Target, nickel-responsive regulator 1 from unclassified Candidatus Micrarchaeota: MSNIISISLNEKMLKELDRLRTEMGFSSRSEIIRSALRFMAQETQRKAHPGEAIYIIVYSDSPSFGKVVHGFKRLISAHLHSHLNSGKCMELIIAKGDGKQLSLLAKALLSCKGMEYSKFIYL

Starting nanobody, numbered sequentially along the chain: QVQLQESGGGLVQAGGSLRLSCAASGNLDPDEPLGWYRQAPGKEREFVAAILAAGIAFYADSVKGRFTISRDNAKNTVYLQMNSLKPEDTAVYYCASVLEGYWGQGTQVTVSS

A model of the two together, with the target as the first chain:
């Protein structure tokens, strides 16, 4: 069942909504709003919970990172390491565990010196 | 099976120090991360500190700079040195094997103002 609502946006916000809709390829204002709500729902679940998680980090050279991955290896099902053209390192890690285990892995990764970007996705 | 036994809790005045110990017995994985959690009355158990077998330590923001976690891999023992204690540090402190999910019985730390 579909429900219809009305919302009020100032001119600056409306222009930004339409810009993003076009840039991201959404067919309607309703579609981008639905997508934004799904994204926000995922972000409010940023607290770890049992299941799988994806960790994406970019950092300057850090000798601690390999030790962190090794210490949590029993949780990690996939690990991609890449050297970027900028000389930075990128890590993509897929892990499975309970919420406390996944939260501690996130904290351990954030403890790596030279952290420049992090994204944690709890699936 | 792993058993964890905490010791070193007690009553201390604010600004004081305590050192907690946790001895692990049984077949602990040599690579197992060990840590400390705490639970104040009426609150959820919260992370305090953890340390890898390789010696890399991490801390909750509320204790960073005041607490130091260390481990002796030969003795399967983890320590928590707690300095500059505050009344809000009052809690039952639990030792944990993080990935295997074993918990100790807890030791009370009470910090008086």
């Amino acid at each position: 069942m579909s429900n219809i609502i009305s919302i009020s946006l100032n001119e600056k916000m409306l222009k930004e909504l339409d810009r993003l809709r076009t840039e991201m390829g959404f067919s309607s204002r309703s579609e981008i709003i639905r997508s934004a709500l799904r994204f926000m729902a995922q972000e409010t679940q940023r607290k770890a919970h049992p299941g799988e998680a994806i960790y994406i980090i970019v950092y300057s050279d850090s000798p601690s990172f390999g030790k962190v991955v090794h210490g949590f290896k029993r949780l990690i099902s996939a690990h991609l390491h890449s050297h970027l053209n900028s000389g930075k390192c990128m890590e993509l890690i897929i892990a499975k565990g309970d919420g406390k285990q996944l939260s501690l892995l996130a904290k351990a990764l954030l403890s790596c010196k030279g952290m420049e970007y992090s994204k944690f996705i709890y699936l | 099976q792993v058993q964890l036994q905490e010791s070193g809790g007690g009553l201390v005045q604010a600004g004081g120090s305590l050192r907690l110990s946790c001895a692990a017995s049984g077949n602990l994985d040599p690579d197992e991360p060990l840590g400390w959690y705490r639970q104040a009355p009426g609150k959820e158990r919260e992370f305090v500190a953890a340390i890898l077998a390789a010696g890399i330590a991490f801390y909750a923001d509320s204790v960073k700079g005041r607490f130091t976690i260390s481990r002796d891999n030969a003795k399967n023992t983890v320590y928590l040195q707690m300095n500059s204690l505050k009344p809000e540090d009052t809690a039952v402190y639990y030792c944990a094997s993080v990935l295997e999910g074993y918990w100790g019985q807890g030791t009370q730390v009470t910090v008086s103002s």

Every structure and outcome here is a computed prediction, with no laboratory measurement behind it.

## Candidate 1: L52D

The L52D variant's predicted grip on the target is far looser than the starting design's. L52, in CDR2, lies against the target's V68, G71 and F72, and with aspartate the complex cannot be placed reliably. The likely cost is a charge on a nonpolar helical surface that cannot replace its lost water.

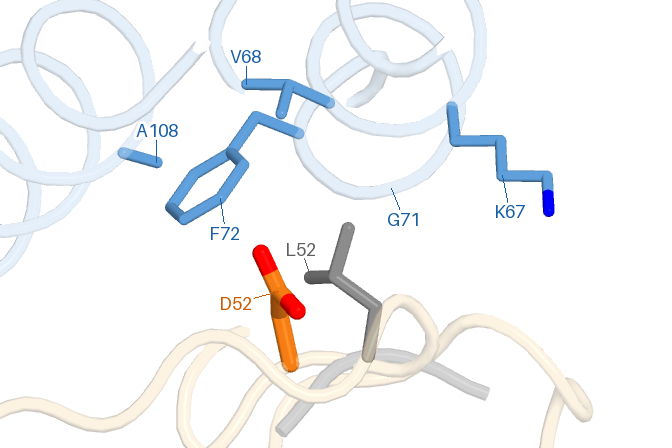
L52D beside the target's V68, G71 and F72, with the old side chain gray, the new one orange and target residues blue. The close-ups each come from a single predicted structure, whose polar contacts are dashed; a bond that most other predictions lack is treated as absent in the text.

## Candidate 2: D29S

Following D29S, the complex shows improved predicted binding. D29, in CDR1, forms a salt bridge with the target's R74, which serine only grazes. Elsewhere, the binder's V98 gains packing against the target's K100 and Q101, while its A50 leaves the target's L104. The bridge may be dispensable because the binder's E32 and E100 also pair with R74. D29S becomes the running best.

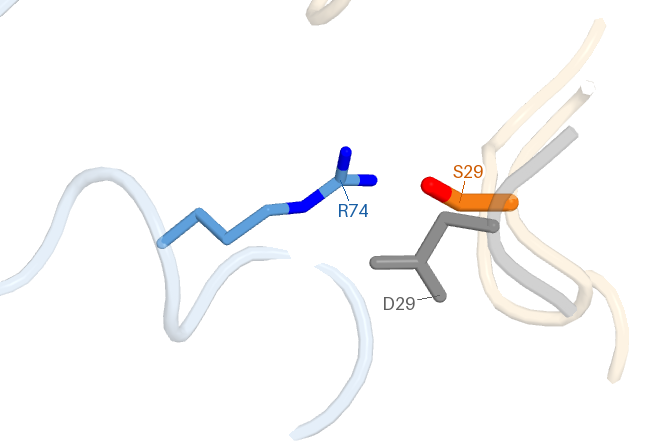
D29S beside the target's R74.

## Candidate 3: A54E/E100Q

A54E/E100Q is predicted to yield a far looser binder. In CDR2, E54 touches the target's K67 as alanine did, without forming a salt bridge. In CDR3, Q100 gives up the bridge to the target's R74, and nearby V98 loses its new packing. Either edit could be responsible.

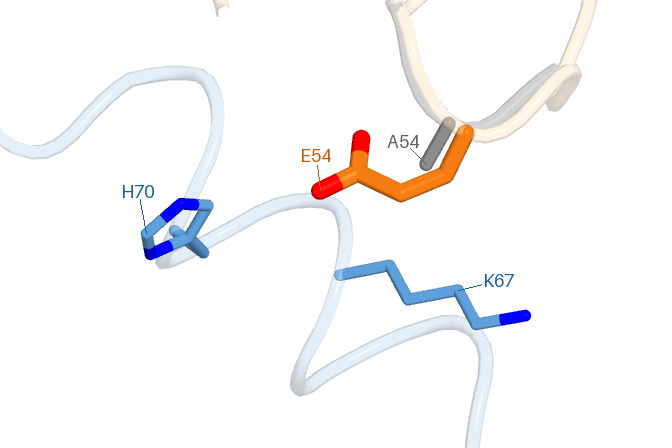
A54E beside the target's K67 and H70.

## Candidate 4: D31N/L99F

The D31N/L99F variant's modelled grip is far looser than the running best's, and its position is uncertain. D31, in CDR1, pairs with the target's K73. L99, in CDR3, nestles against the target's F72, L75 and Q101. Asparagine removes a charge and phenylalanine adds rigid bulk, but their effects cannot be separated here.

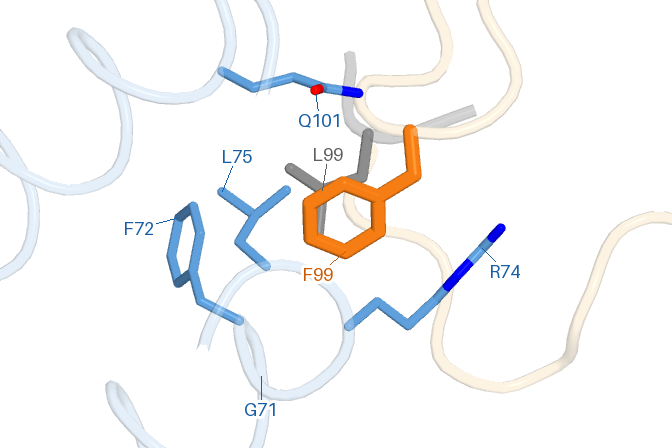
L99F among the target's F72, L75 and Q101.

## Candidate 5: F58H/L99Q

Following F58H/L99Q, predicted binding is greatly impaired, with no dependable arrangement of the complex. F58, in CDR2, covers the target's L104, K107, A108 and S111. Both edits make a hydrophobic contact residue more polar, so either may weaken the packing.

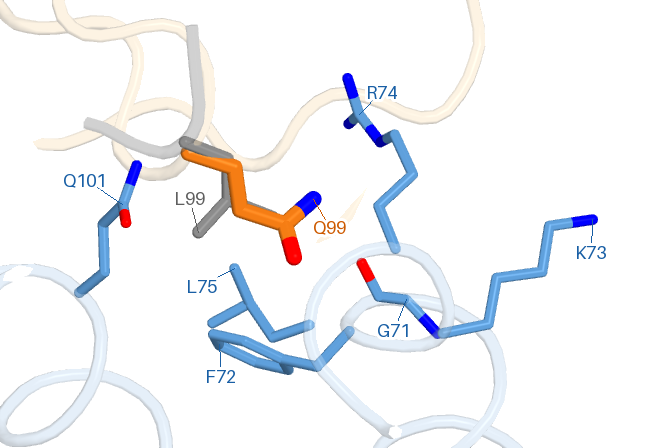
L99Q laid onto the earlier design's pose, near the target's F72, L75 and Q101.

## Candidate 6: D31Q

D31Q yields a far looser binder in the prediction, and the nanobody finds no clear placement. Glutamine is longer than aspartate and neutral, so it cannot keep the salt bridge to the target's K73. This suggests that the charge pair matters more than the one given up at position 29.

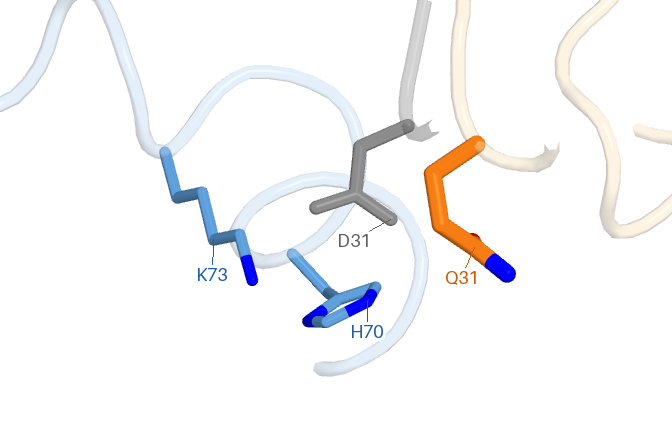
D31Q beside the target's H70 and K73.

## Candidate 7: A54Y

The A54Y variant's computed grip is far looser, and its docking is unresolved. Alanine sets just a methyl group against the target's K67. A tyrosine ring may need more room than this part of CDR2 has.

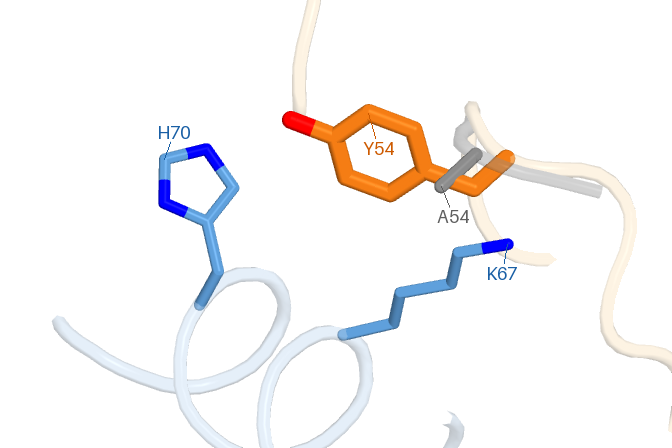
A54Y beside the target's K67 and H70.

## Candidate 8: L99Y

Following L99Y, modelled binding is severely impaired, leaving no trustworthy structure. Besides packing against the target's F72 and L75, L99 makes a backbone hydrogen bond to its Q101. A long, flat ring with a hydroxyl probably fits poorly in leucine's place and could displace that backbone.

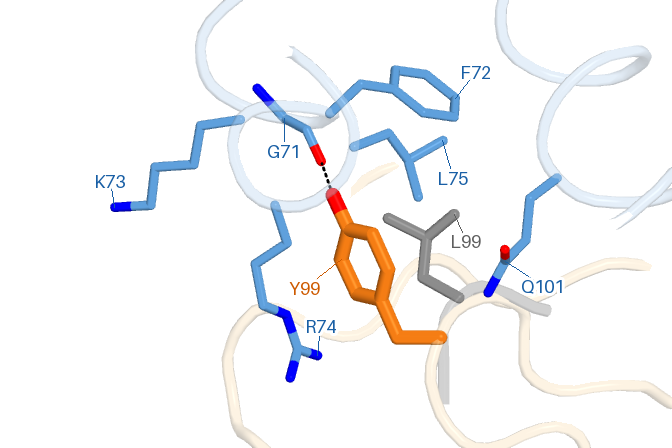
L99Y among the target's F72, L75 and Q101.

## Candidate 9: V98I

V98I is predicted to yield a looser binder. This CDR3 residue keeps its backbone hydrogen bond to the target's Q101, but its packing moves from the target's K100 and Q101 to L104. The binder's F58 also shifts, reaching the target's F72 and leaving S111. One extra methylene seems enough to disturb the fit.

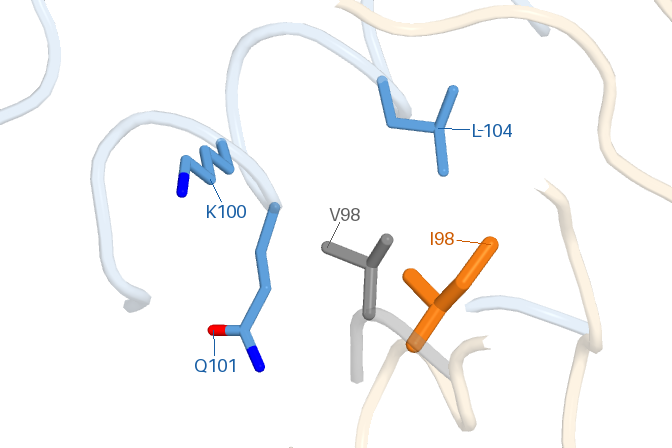
V98I beside the target's K100, Q101 and L104.

## Candidate 10: V98W/E100D

The V98W/E100D variant's expected grip is far looser, with no convincing bound arrangement. Tryptophan greatly enlarges a residue lying against the target's K100 and Q101, while aspartate shortens the reach toward its R74. Crowding would agree with V98I, but neither edit is isolated.

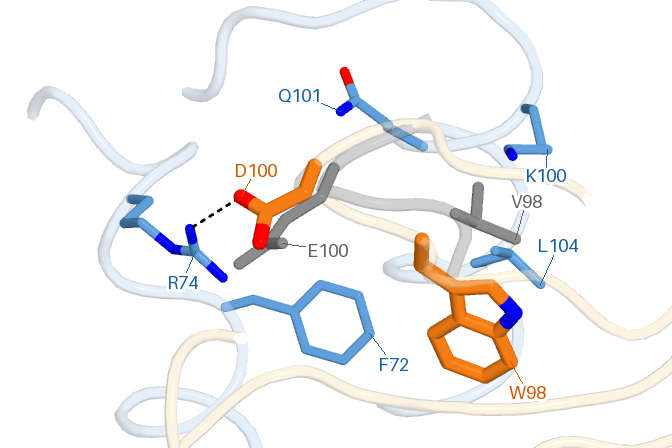
V98W/E100D near the target's R74, K100, Q101 and L104.

## Candidate 11: L52Y

Following L52Y, predicted binding is greatly impaired, and the binder cannot be located with confidence. In the running best, L52 rests on the target's V68 and F72. Taken with L52D, this suggests that the site prefers a moderately sized nonpolar side chain to a charge or a large ring.

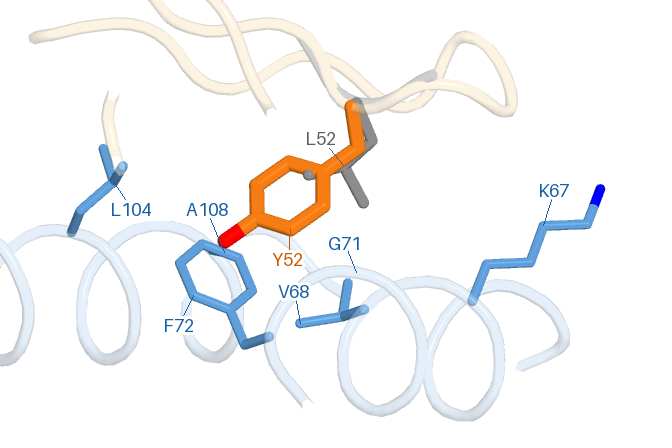
L52Y laid onto the earlier design's pose, near the target's V68 and F72.

## Candidate 12: I56A/L99P

I56A/L99P yields a far looser binder in the model, with no settled placement. Alanine trims the CDR2 side chain that touches the target's S64 and K67. Proline removes leucine's reach toward the target's F72 and L75, along with a backbone NH. Both changes could contribute.

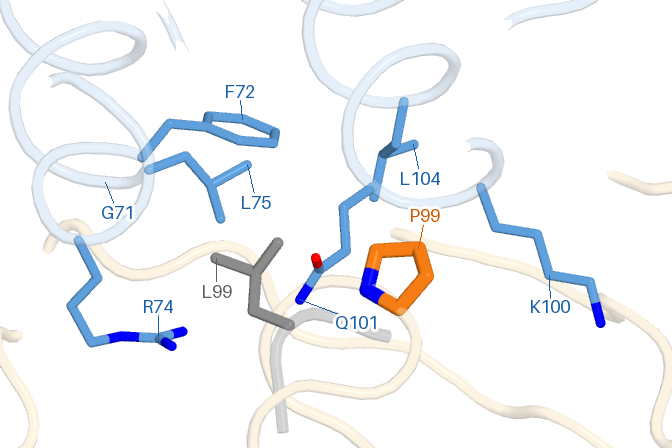
L99P near the target's F72, L75 and Q101.

## Candidate 13: F58P

The F58P variant's predicted grip is looser than the running best's. Proline keeps the target's K107 but no longer covers L104, A108 or S111. The binder also loses the bridge from D31 to the target's K73 and the contact from I56 to its K67. New packing of the binder's Y37 and A50, on the target's K100 and L104 respectively, apparently does not compensate.

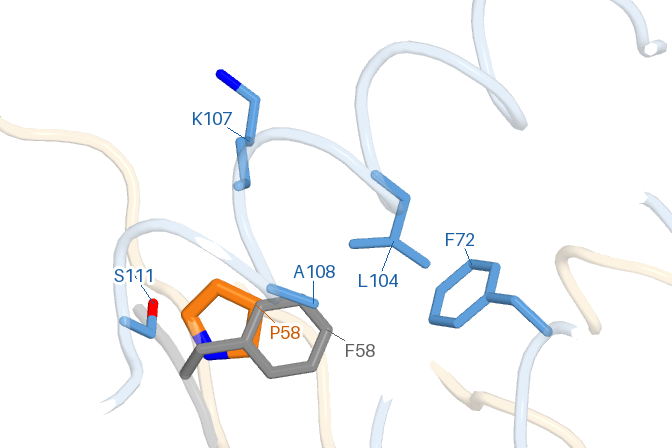
F58P beside the target's L104, K107, A108 and S111.

## Candidate 14: L99D

Following L99D, computed binding is severely impaired, and the complex is poorly defined. Aspartate branches like leucine but brings a charge to the target's nonpolar F72 and L75. With L99Y, this implies that position 99 needs both leucine's size and its hydrophobicity.

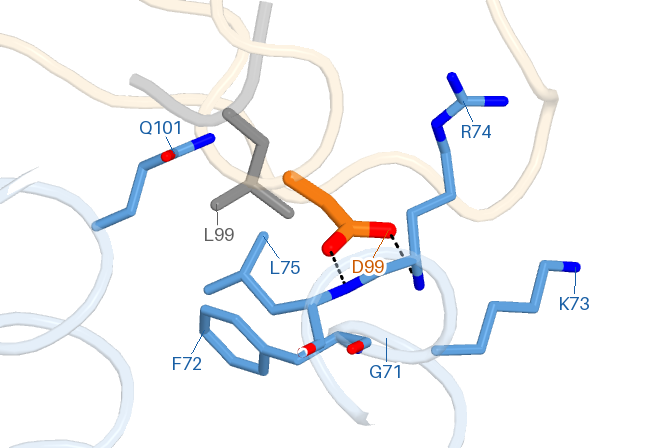
L99D among the target's F72, L75 and Q101.

## Candidate 15: A54W

A54W is expected to yield a far looser binder, again without a reliable structure. The indole replaces a methyl beside the target's K67. Every larger residue tried here accompanies a large predicted loss, which points to limited space, although glutamate came with a second edit.

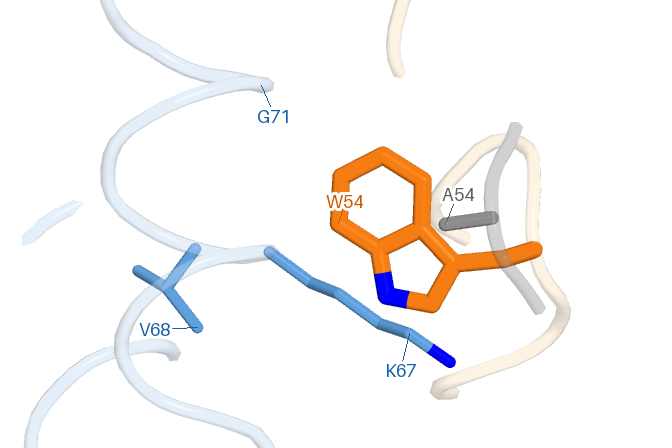
A54W near the target's K67, V68 and G71.

## Candidate 16: E32G

The E32G variant's predicted grip is tighter than before. This CDR1 position gives up its salt bridge to the target's R74, and glycine only brushes G71. The binder's D31 gains contact with the target's H70, and its P33 with L104, while L99 stops packing against Q101. Glycine may let the loop settle closer to the target. E32G joins D29S in the running best.

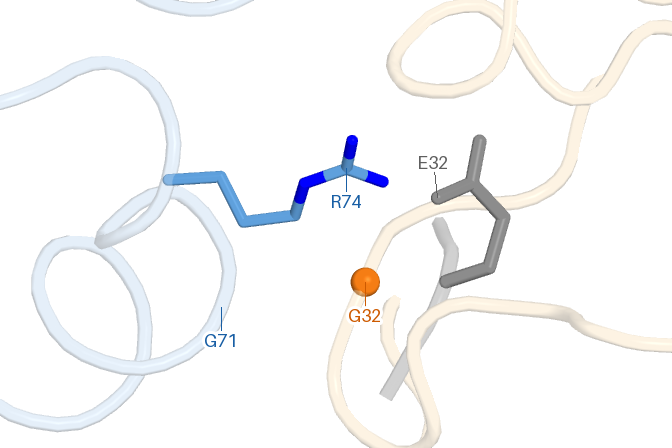
E32G beside the target's G71 and R74.

## Candidate 17: S29F/I56W

Following S29F/I56W, the complex shows improved binding in the prediction. F29 lies against the target's R74, as aromatic rings often do with arginine. W56 keeps the target's S64 and K67 and extends to V68, A108, S111 and C112, spanning two helical stretches. The binder's L52 moves from the target's V68 and F72 to K67, which A54 leaves. The broader packing plausibly helps, though neither edit can take the credit alone. Both enter the running best.

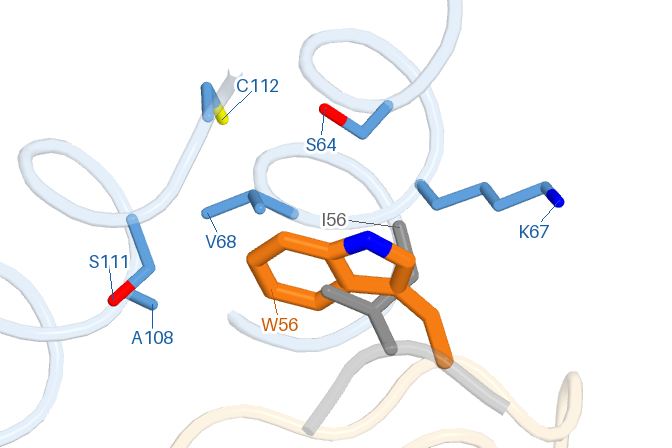
I56W among the target's S64, K67, V68, A108, S111 and C112.

## Candidate 18: F58N/L99P

F58N/L99P is predicted to yield a far looser binder, whose placement is unclear. Asparagine removes the ring covering the target's L104 and A108, and proline shortens the side chain facing its F72 and L75. Other edits at each position are unfavorable on their own, so both may contribute.

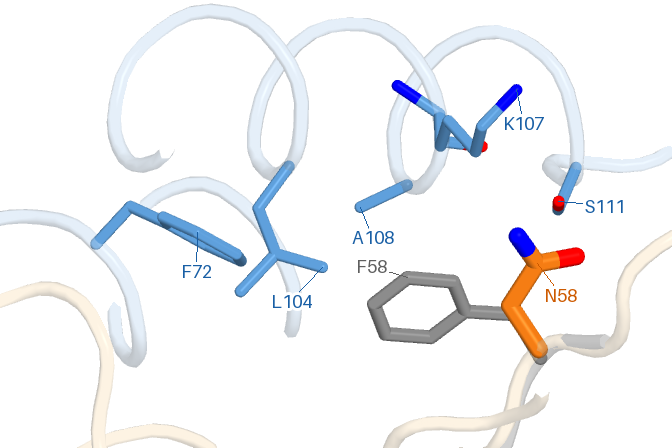
F58N laid onto the earlier design's pose, near the target's L104, K107, A108 and S111.

## The overall best design

Candidate 17 is the overall best, carrying D29F/E32G/I56W relative to the start. It is predicted to bind far better than the starting design, and its interface is modelled with confidence.

Final sequence: QVQLQESGGGLVQAGGSLRLSCAASGNLFPDGPLGWYRQAPGKEREFVAAILAAGWAFYADSVKGRFTISRDNAKNTVYLQMNSLKPEDTAVYYCASVLEGYWGQGTQVTVSS

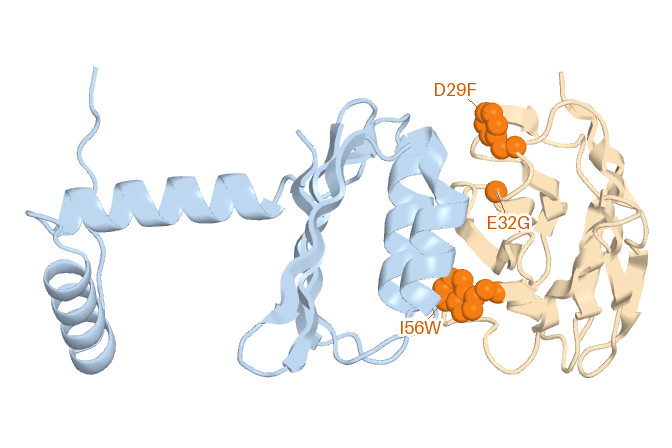
The final complex, with the target pale blue, the binder pale orange and side chains that differ from the start as orange spheres.

## What this target wants

The predictions favor well-fitted nonpolar side chains on the target's helices. In CDR3, that means leucine at 99 against the target's F72 and L75, and valine at 98, with both backbones hydrogen bonding to its Q101. The binder's F58 and framework F47 cover the target's L104 and K107, while its P33 and framework W103 meet the target's F72 and K100 respectively. Leucine at 52 and alanine at 54 remain the preferred choices among those tried.

Added bulk is favored at binder positions 29 and 56, where phenylalanine and tryptophan are supported only as a pair. Charge is useful selectively: the predictions favor keeping D31 against the target's K73, but replacing the acids at 29 and 32, the latter with glycine. The case for keeping E100 is uncertain, since it is never edited alone.

The predictions disfavor charges or large rings at binder positions 52 and 99, bulk at 54 and 98, a neutral amide at 31, and loss of the phenyl ring at 58.